# Designing a minibinder against a bacterial lipocalin

The target is an apolipoprotein D and lipocalin family protein from Cyclobacteriaceae: MKKILFVVLLALPILTACKEDEKPDEEAFIFGQWNLQCEGNCIQIYKFEGGKLYEDNMRSFREAPIIVYKTTPMDSRYWALGQELEDSFPKDYLMPRGLQFIACSNCVEEGGYYLAFEREAEIIWWQVGRIPELWPEEIRPFMEKMIETMRQFPPQQ

The starting design is a 76-residue helical minibinder: GLTEEEINEIFKDFGKDPKKNKELFEEIFKKMGISKPPAERLQELVEKVAKKEKLSKEELAQFFFLQNVVYYEERQ

Predicted starting complex, target first:
Amino acid sequence: MKKILFVVLLALPILTACKEDEKPDEEAFIFGQWNLQCEGNCIQIYKFEGGKLYEDNMRSFREAPIIVYKTTPMDSRYWALGQELEDSFPKDYLMPRGLQFIACSNCVEEGGYYLAFEREAEIIWWQVGRIPELWPEEIRPFMEKMIETMRQFPPQQ
Amino acid sequence: GLTEEEINEIFKDFGKDPKKNKELFEEIFKKMGISKPPAERLQELVEKVAKKEKLSKEELAQFFFLQNVVYYEERQ
Repeated sequence: MKKILFVVLLALPILTACKEDEKPDEEAFIFGQWNLQCEGNCIQIYKFEGGKLYEDNMRSFREAPIIVYKTTPMDSRYWALGQELEDSFPKDYLMPRGLQFIACSNCVEEGGYYLAFEREAEIIWWQVGRIPELWPEEIRPFMEKMIETMRQFPPQQ
Repeated sequence: GLTEEEINEIFKDFGKDPKKNKELFEEIFKKMGISKPPAERLQELVEKVAKKEKLSKEELAQFFFLQNVVYYEERQ
């Protein structure tokens, strides 16, 4: 009884603090690209969550139906880029258009750009085509920023 | 199969109020013709990808939508 109580008492402050302060409904911003029909590394997708940036840990959706991320974040010099990209997300245009293809004449065969916001119990996503001339002007600055941002990241291992 | 415009119409309300997205699942299932359990249909689509079979735009929309549904169910 005393040993169990002692362990419980030591754990209670940590659990209470974590539940009350550190466990809001965490939102992750997901961005990148993928190709359905490619050979080799077919996925370049990143997750910005909790101020940190994570890269995918898979080569294609043949390995898993859900994007799997590395548990170790990318080097901290990249984290601000993830925040800057999320801050530029064109929410007034895209949020009403969740779960939609945007300018996707070729998305089935060529893949495309993938954007999403993930919370505990939901994901809202957009699949954007690879022909920039077809992009709505409301998203063009963001798409250009995303592509340039991804060029600064290290090659995936 | 469904066109991009028809697919987008099916999902038109999904992103407008994220707290109501779950309520839209059954409506979306009906409009997309999904009668199987979500995990079963998702597995079928994963198998097509593994065999390098071409997915239609409808199937690709189902693929990403069902990931959302399965993700939600795992966190219940």

The site on the target includes strands carrying Trp34, Phe101, Tyr114, Ile123 and Trp125, a short helical stretch from Cys107 to Glu109, and loops bearing Leu36, Phe61, Pro65, Leu99 and Ser105. Acidic residues such as Glu39 and Glu118 accompany the nonpolar ones.

All structures and outcomes here are computed, and no measurement of affinity backs them. Each candidate is made from the running best and compared with it, and every mutation is in the binder. The starting design is the first running best, although its position on the target is too uncertain for contacts to be assigned.

## 1. Leu42→Pro

Leu42 lies in the binder's third helix and has no known partner on the target. With proline here, the modelled interaction gets weaker, and the binder's position remains uncertain. Proline lacks the amide hydrogen that helical hydrogen bonding uses, so it may disturb the helix. The leucine stays.

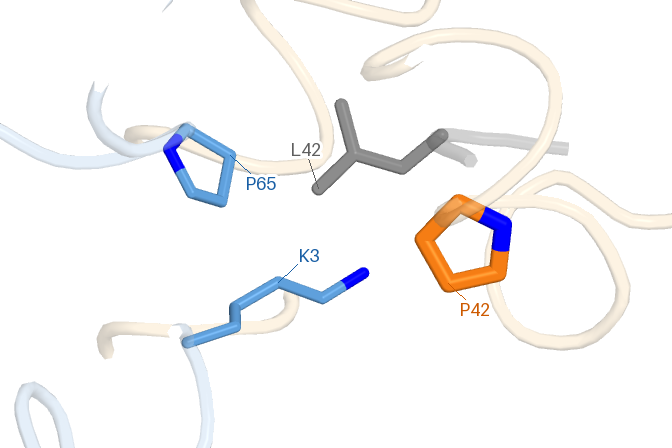
Leu42→Pro near target Lys3 and Pro65, with the old side chain in gray, the new one in orange and the target's residues in blue. Each close-up shows one of several predicted models, with close polar atoms joined by dashes; only those that persist from model to model count as bonds in the text.

## 2. Tyr72→Phe

This mutation removes the hydroxyl from a tyrosine late in helix 4, whose contacts are undefined. It is predicted to be harmless, but brings no gain and is not kept. Neither version docks reliably, so the result says little about what the hydroxyl could do in a settled complex.

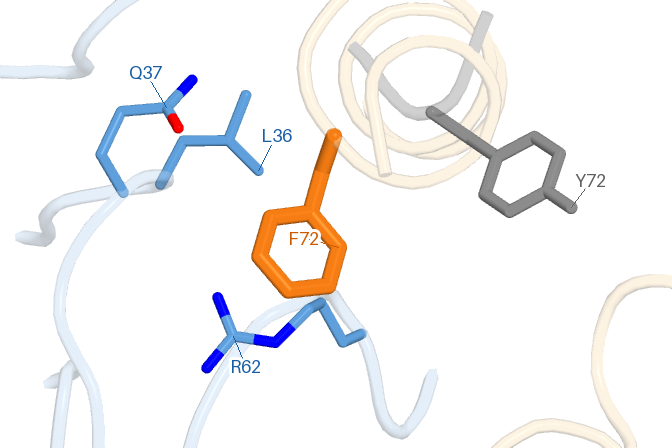
Tyr72→Phe near target Leu36, Gln37 and Arg62, with the old binder laid onto the new pose.

## 3. Phe63→Asn

A small polar amide replaces an aromatic ring in helix 4, at a position with no assignable contacts. Computed binding goes down, and the candidate is set aside. The loss of nonpolar surface is a plausible cause, though no dependable complex shows where it would matter.

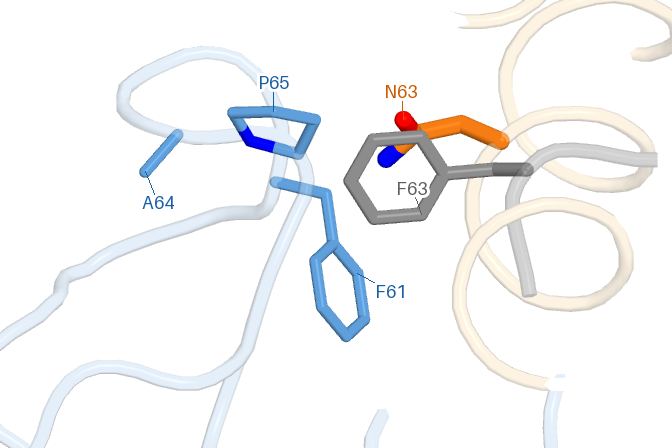
Phe63→Asn beside target Phe61, Ala64 and Pro65, with the old binder superimposed on the new pose.

## 4. Gly15→Ser

Gly15 sits in the loop after helix 1, with no established target neighbour. Serine is predicted to be harmful, and docking stays unresolved. Glycine can adopt backbone angles that are costly for other residues, and this loop may rely on that freedom. Gly15 is retained.

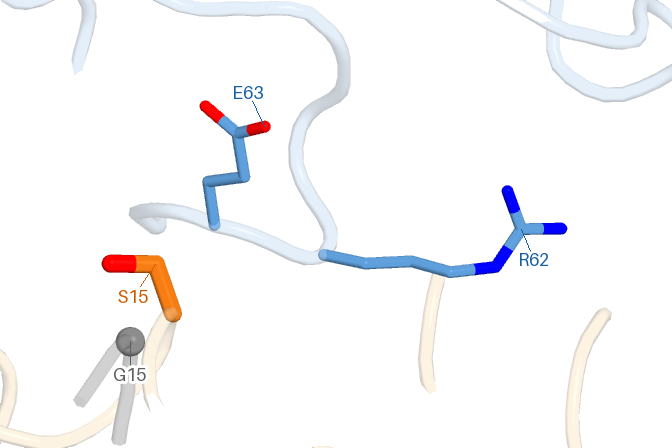
Gly15→Ser near target Arg62 and Glu63, with the old binder laid onto the new pose.

## 5. Gly15→Lys + Asn68→Phe

The same loop glycine becomes a long, charged lysine, while an asparagine in helix 4 becomes aromatic. Neither original residue has defined contacts. The modelled interaction weakens, and the pair is dropped with the binder still unplaced. Losing the glycine could explain this, as with serine, but the effect of Phe68 cannot be separated from it.

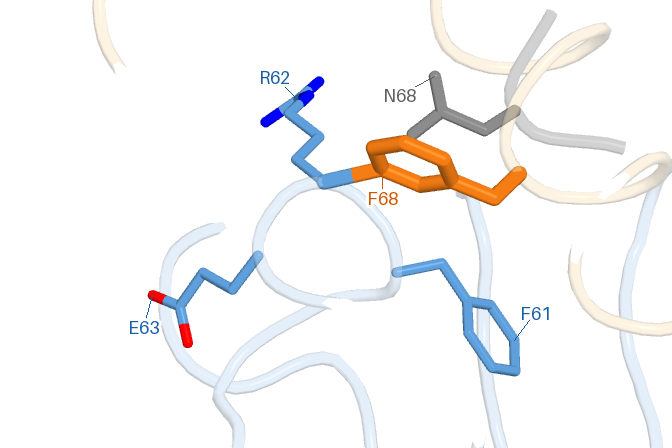
Asn68→Phe near target Phe61, Arg62 and Glu63, with the old binder overlaid on the new pose.

## 6. Glu53→His

Glu53, in the loop between helices 3 and 4, has no identified partner. Exchanging its negative charge for a mostly neutral imidazole lowers computed binding, so the glutamate stays. There are no reliable contacts to explain the decline.

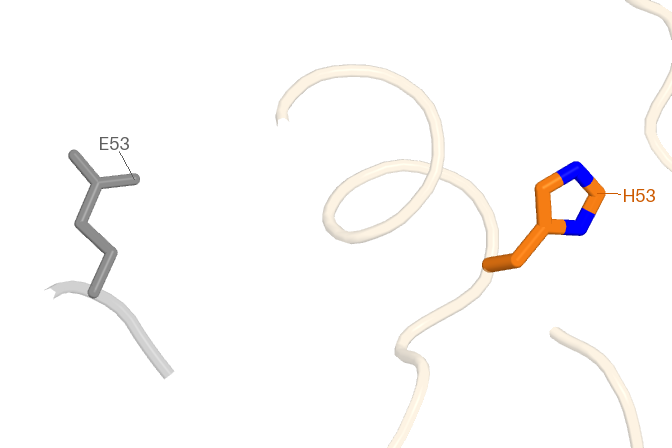
Glu53→His, with the old binder laid onto the new pose and no target residue near enough to draw.

## 7. Phe64→His

Here a helix 4 phenylalanine, its contacts unknown, gives way to a smaller, more polar ring. The mutation is predicted to be harmful and is discarded. The binder still has no settled orientation, but the result suggests that hydrophobicity matters here as well as ring shape.

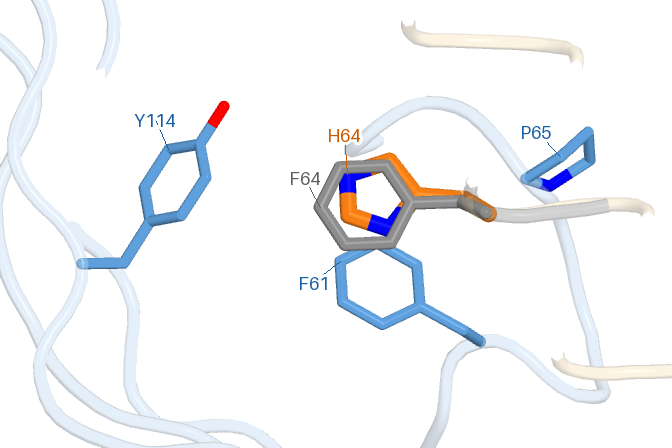
Phe64→His among target Phe61, Pro65 and Tyr114, with the old binder superimposed on the new pose.

## 8. Phe63→Lys

Position 63 in helix 4, still without an assigned partner, now receives a flexible, positively charged side chain. Computed binding falls and the complex remains ill defined, so Phe63 stays. Lysine and asparagine differ in length and charge, which points to the loss of the nonpolar ring as their likely shared fault.

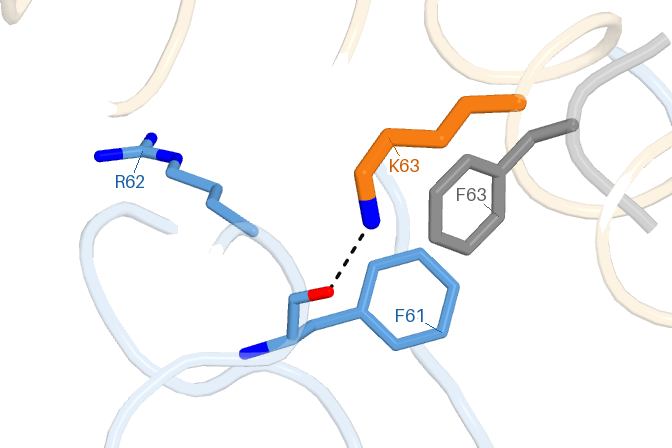
Phe63→Lys near target Phe61 and Arg62, with the old binder laid onto the new pose.

## 9. Phe63→Ala + Gln67→Leu

These mutations lie a turn apart on helix 4, where neither old residue has trustworthy contacts. One trims a ring to a methyl group, and the other replaces an amide with a hydrocarbon. The modelled interaction gets weaker, no clear docking emerges, and both are rejected. This fits the other losses of Phe63, although Leu67 may share responsibility.

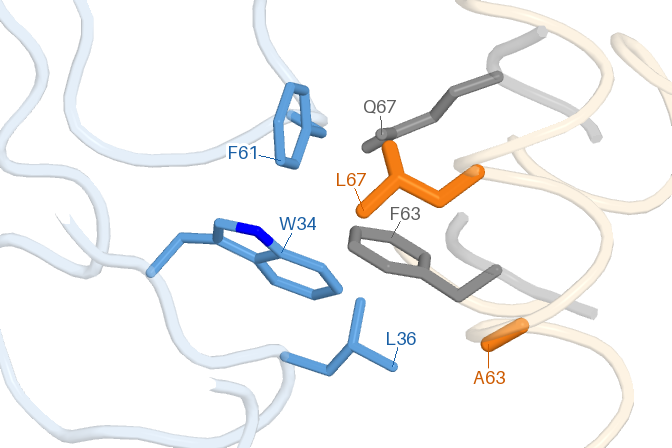
Phe63→Ala + Gln67→Leu near target Trp34, Leu36 and Phe61, with the old binder overlaid on the new pose.

## 10. Ile7→Gln

Ile7 is a branched nonpolar residue in helix 1 with no defined target contact. Glutamine is predicted to be harmful and is not adopted. A polar amide may pack less well, whether within the binder or against the target; the uncertain placement cannot distinguish the two.

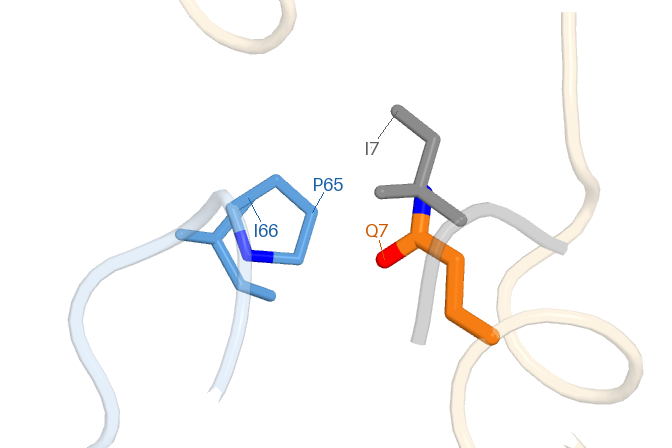
Ile7→Gln near target Pro65 and Ile66, with the old binder laid onto the new pose.

## 11. Asn8→Val + Phe11→Leu

Along one side of helix 1, an amide becomes nonpolar and an aromatic side chain becomes aliphatic. Neither starts with a known partner. Computed binding goes down, leaving the running best unchanged. Valine's modest helix propensity or leucine's smaller surface could be responsible, but no credible interface is available to judge by.

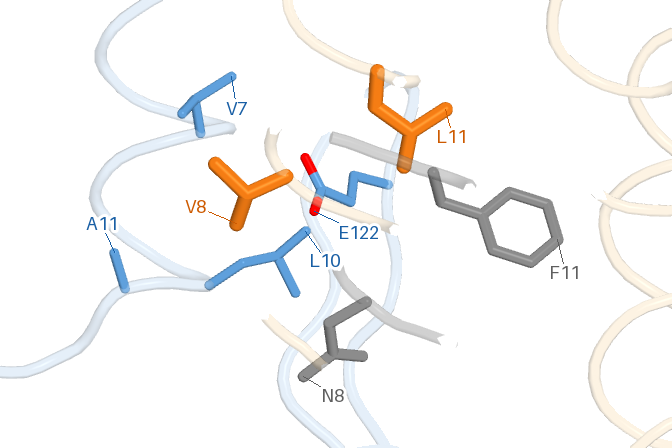
Asn8→Val + Phe11→Leu near target Val7, Leu10, Ala11 and Glu122, with the old binder superimposed on the new pose.

## 12. Pro18→Gln + Glu53→Tyr

Pro18 belongs to helix 2 and Glu53 to the loop before helix 4, and the contacts of both are undetermined. Together the mutations weaken the modelled interaction, and neither is carried forward. Both candidates lacking Glu53 fare worse, but losing proline's rigidity could also matter. Docking is too uncertain to offer an explanation.

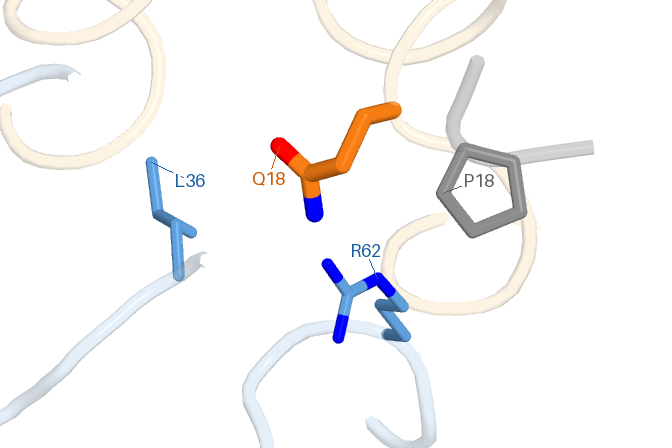
Pro18→Gln near target Leu36 and Arg62, with the old binder laid onto the new pose.

## 13. Phe11→Trp + Lys12→Gln

This candidate enlarges a ring in helix 1 and removes the positive charge next to it, at positions without reliable contacts. The pair is predicted to be harmful and is dropped, with docking still unsettled. Phe11 may be a good size already, but both its smaller and larger replacements come with a second mutation.

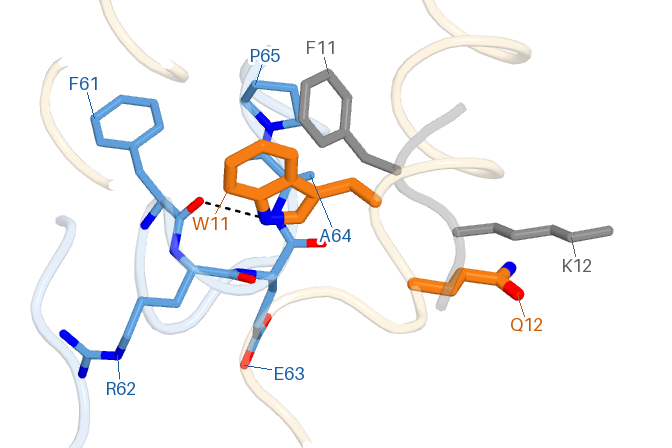
Phe11→Trp + Lys12→Gln beside the target loop from Phe61 to Pro65, with the old binder overlaid on the new pose.

## 14. Glu47→Leu

A glutamate in helix 3, with no established partner, becomes hydrophobic. Computed binding declines, and Glu47 is kept. No contact accounts for the result; added nonpolar surface generally pays only if it finds something to cover.

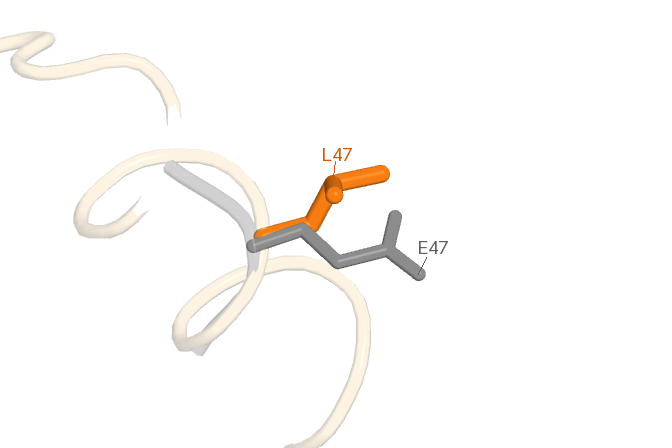
Glu47→Leu, with the old binder laid onto the new pose and no target residue within drawing range.

## 15. Asn68→Leu

Asn68 in helix 4, whose contacts are undefined, is exchanged for a nonpolar residue of similar size. The modelled interaction gets much stronger, and this candidate becomes the running best.

The binder now takes a well-defined position, with Leu68 resting against target Leu99 and Ile123. Their hydrocarbon side chains offer an amide no hydrogen bonds in return for the water it would give up. Leucine can cover them without that cost and also favors a helix, which probably helps to anchor the binder. Phenylalanine is nonpolar too, but candidate 5 leaves open whether it is too bulky or is undermined by the accompanying Lys15.

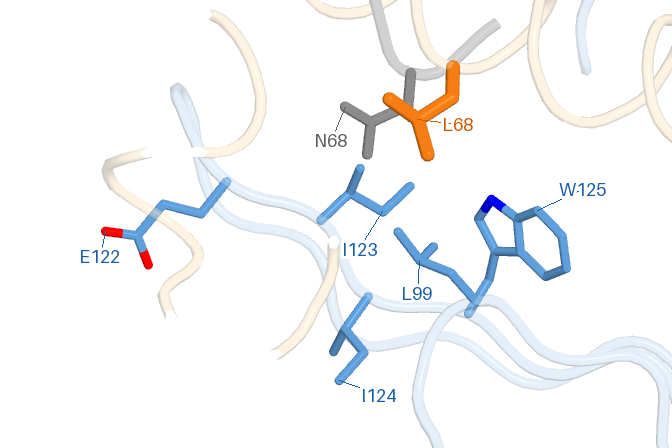
Asn68→Leu with target Leu99 and the stretch from Glu122 to Trp125.

## 16. Lys57→Asn

Lys57, early in helix 4, lies against target Ser105. With the shorter, uncharged asparagine, computed binding goes up sharply, and the mutation joins Leu68 in the running best.

Asn57 itself only grazes target Ser105 and Val108, and the notable gains lie elsewhere. Binder Phe11 now meets target Trp125, while binder Phe64 packs against target Tyr114 and gains a backbone hydrogen bond with Trp125. The benefit therefore seems indirect: removing the long, charged lysine may let the binder seat its aromatic residues more closely.

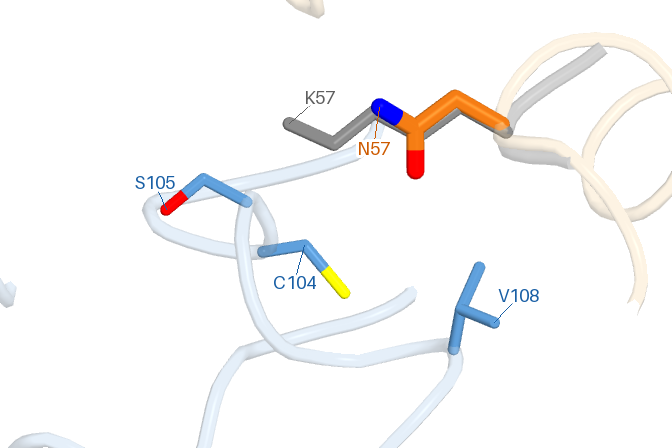
Lys57→Asn beside target Cys104, Ser105 and Val108.

## 17. Glu4→Pro + Phe14→Leu

Glu4, near the start of helix 1, packs against target Phe101 and Cys104 and hydrogen-bonds to the backbone of Ala103 and Cys104. Phe14, in the following loop, leans on target Leu99. The double mutation is predicted to be severely harmful and is discarded.

Leu14 still reaches Leu99, but Pro4 loses the hydrogen bonds and only brushes target Phe101, Cys104 and Ser105. Binder Phe11 parts from target Leu99 and Trp125, and binder Phe64 from Tyr114. New contacts do not compensate: binder Phe63 meets target Pro65, and binder Tyr71 touches Glu122 and bonds to the backbone of Arg119. Losing the glutamate's hold on the target backbone plausibly loosens helix 1, although the smaller residue at 14 may contribute.

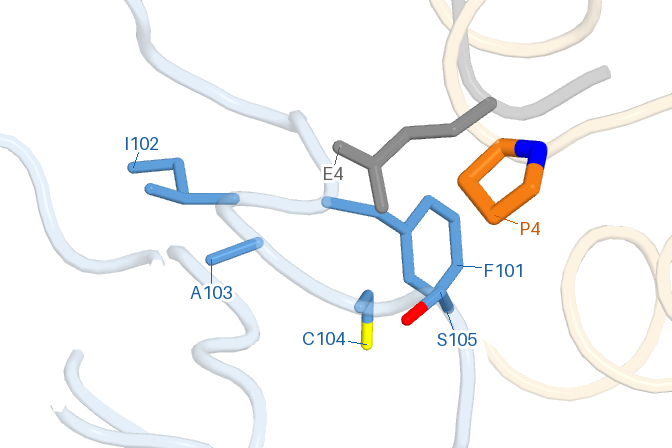
Glu4→Pro against the target segment from Phe101 to Ser105.

## 18. Phe14→Tyr + Asn57→Phe

The loop residue Phe14, which rests on target Leu99, gains a hydroxyl. Asn57 in helix 4, only lightly in touch with target Ser105 and Val108, becomes aromatic. The modelled interaction gets stronger, and both mutations enter the running best.

Tyr14 keeps the Leu99 contact and adds a hydrogen bond to the backbone of target Ile123. Phe57 settles against target Phe101 and Val108, a nonpolar surface suited to its ring. Either change could supply the gain, since neither is tested alone. The fit of phenylalanine suggests that lysine's drawback at 57 lies in its charge or flexibility more than its bulk.

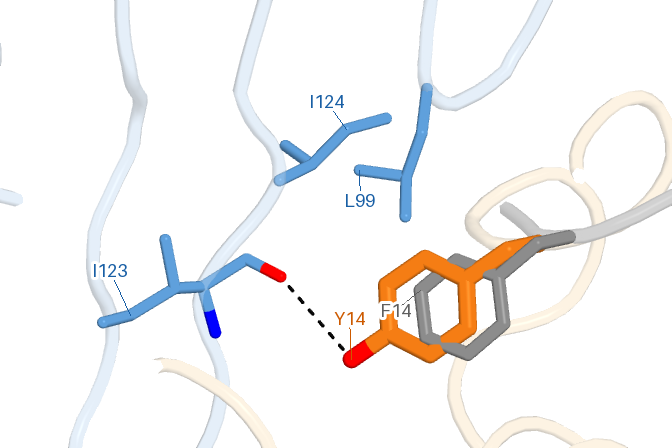
Phe14→Tyr with target Leu99, Ile123 and Ile124.

## 19. Val49→Ile

Val49 in helix 3 packs against target Leu36, and isoleucine lengthens it by one carbon. Computed binding is essentially unchanged, so the running best keeps valine.

Ile49 makes a backbone hydrogen bond with target Gln37 in place of the Leu36 packing, and binder Tyr71 picks up a contact with target Glu122. These small rearrangements appear to balance out.

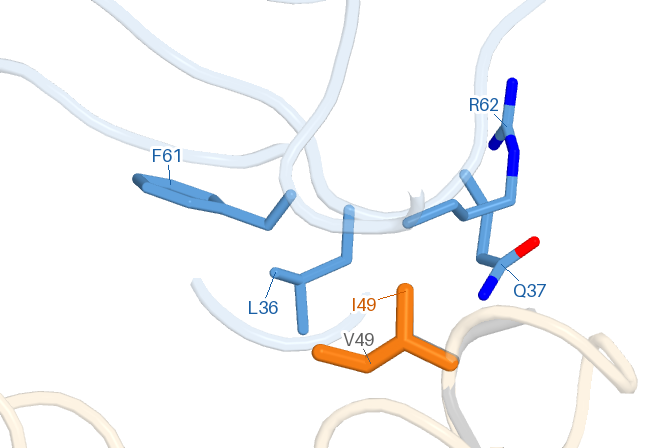
Val49→Ile near target Leu36, Gln37, Phe61 and Arg62.

## The final design

The best design overall is candidate 18, which differs from the start by Phe14→Tyr + Lys57→Phe + Asn68→Leu. Its predicted binding is far stronger, and its interface is modelled with confidence.

Its sequence is: GLTEEEINEIFKDYGKDPKKNKELFEEIFKKMGISKPPAERLQELVEKVAKKEKLSFEELAQFFFLQLVVYYEERQ

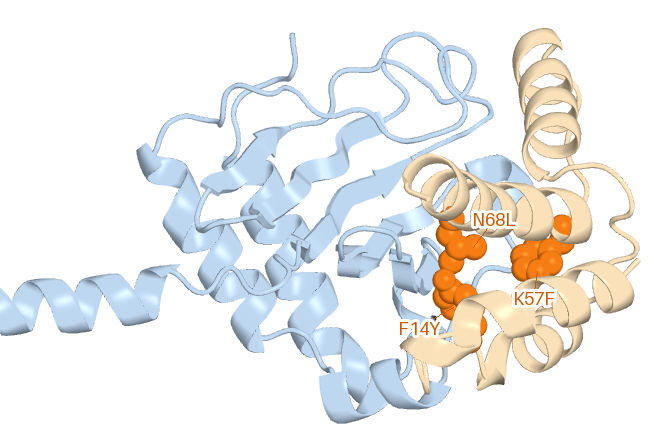
The whole final complex, with the target in pale blue, the binder in pale orange and the side chains that differ from the start as orange spheres.

## What this target wants from a binder

The predictions favor a largely nonpolar face on helix 4. The best-supported choice is leucine at binder position 68, covering target Leu99 and Ile123. Position 57 does better uncharged, and phenylalanine there reaches target Phe101 and Val108. Binder Phe64 sits among target Trp34, Phe61, Phe101, Tyr114 and Trp125. Around it, binder Leu60 meets Trp34 and Phe101, Phe63 meets Phe61, and Phe65 meets Leu99.

Helix 1 and its following loop combine packing with hydrogen bonds to the target backbone. Binder Ile7 rests on target Phe101, and Phe11 on Leu99 and Trp125. Binder Glu4 bonds to Ala103 and Cys104, Asn8 to Phe101, and Tyr14 to Ile123, so these positions appear to suit side chains with polar tips.

Elsewhere, binder Leu42 and Val46 cover target Pro65, and Val49 and Leu55 cover Leu36. Binder Lys52 and Lys54 form salt bridges with target Glu39 and Glu109, while binder Tyr71 hydrogen-bonds to Glu118. The value of these last polar contacts is not tested by mutation.

The predictions disfavor asparagine at 68, lysine at 57, and proline at 4 combined with leucine at 14. They also argue against polar replacements at 7, 63 and 64, proline at 42, and the loss of Gly15, Glu47 or Glu53, though those comparisons come from binders with no settled position. Overall, the models favor nonpolar side chains over the target's hydrophobic patches, with polar groups placed where a backbone atom or an opposite charge can meet them.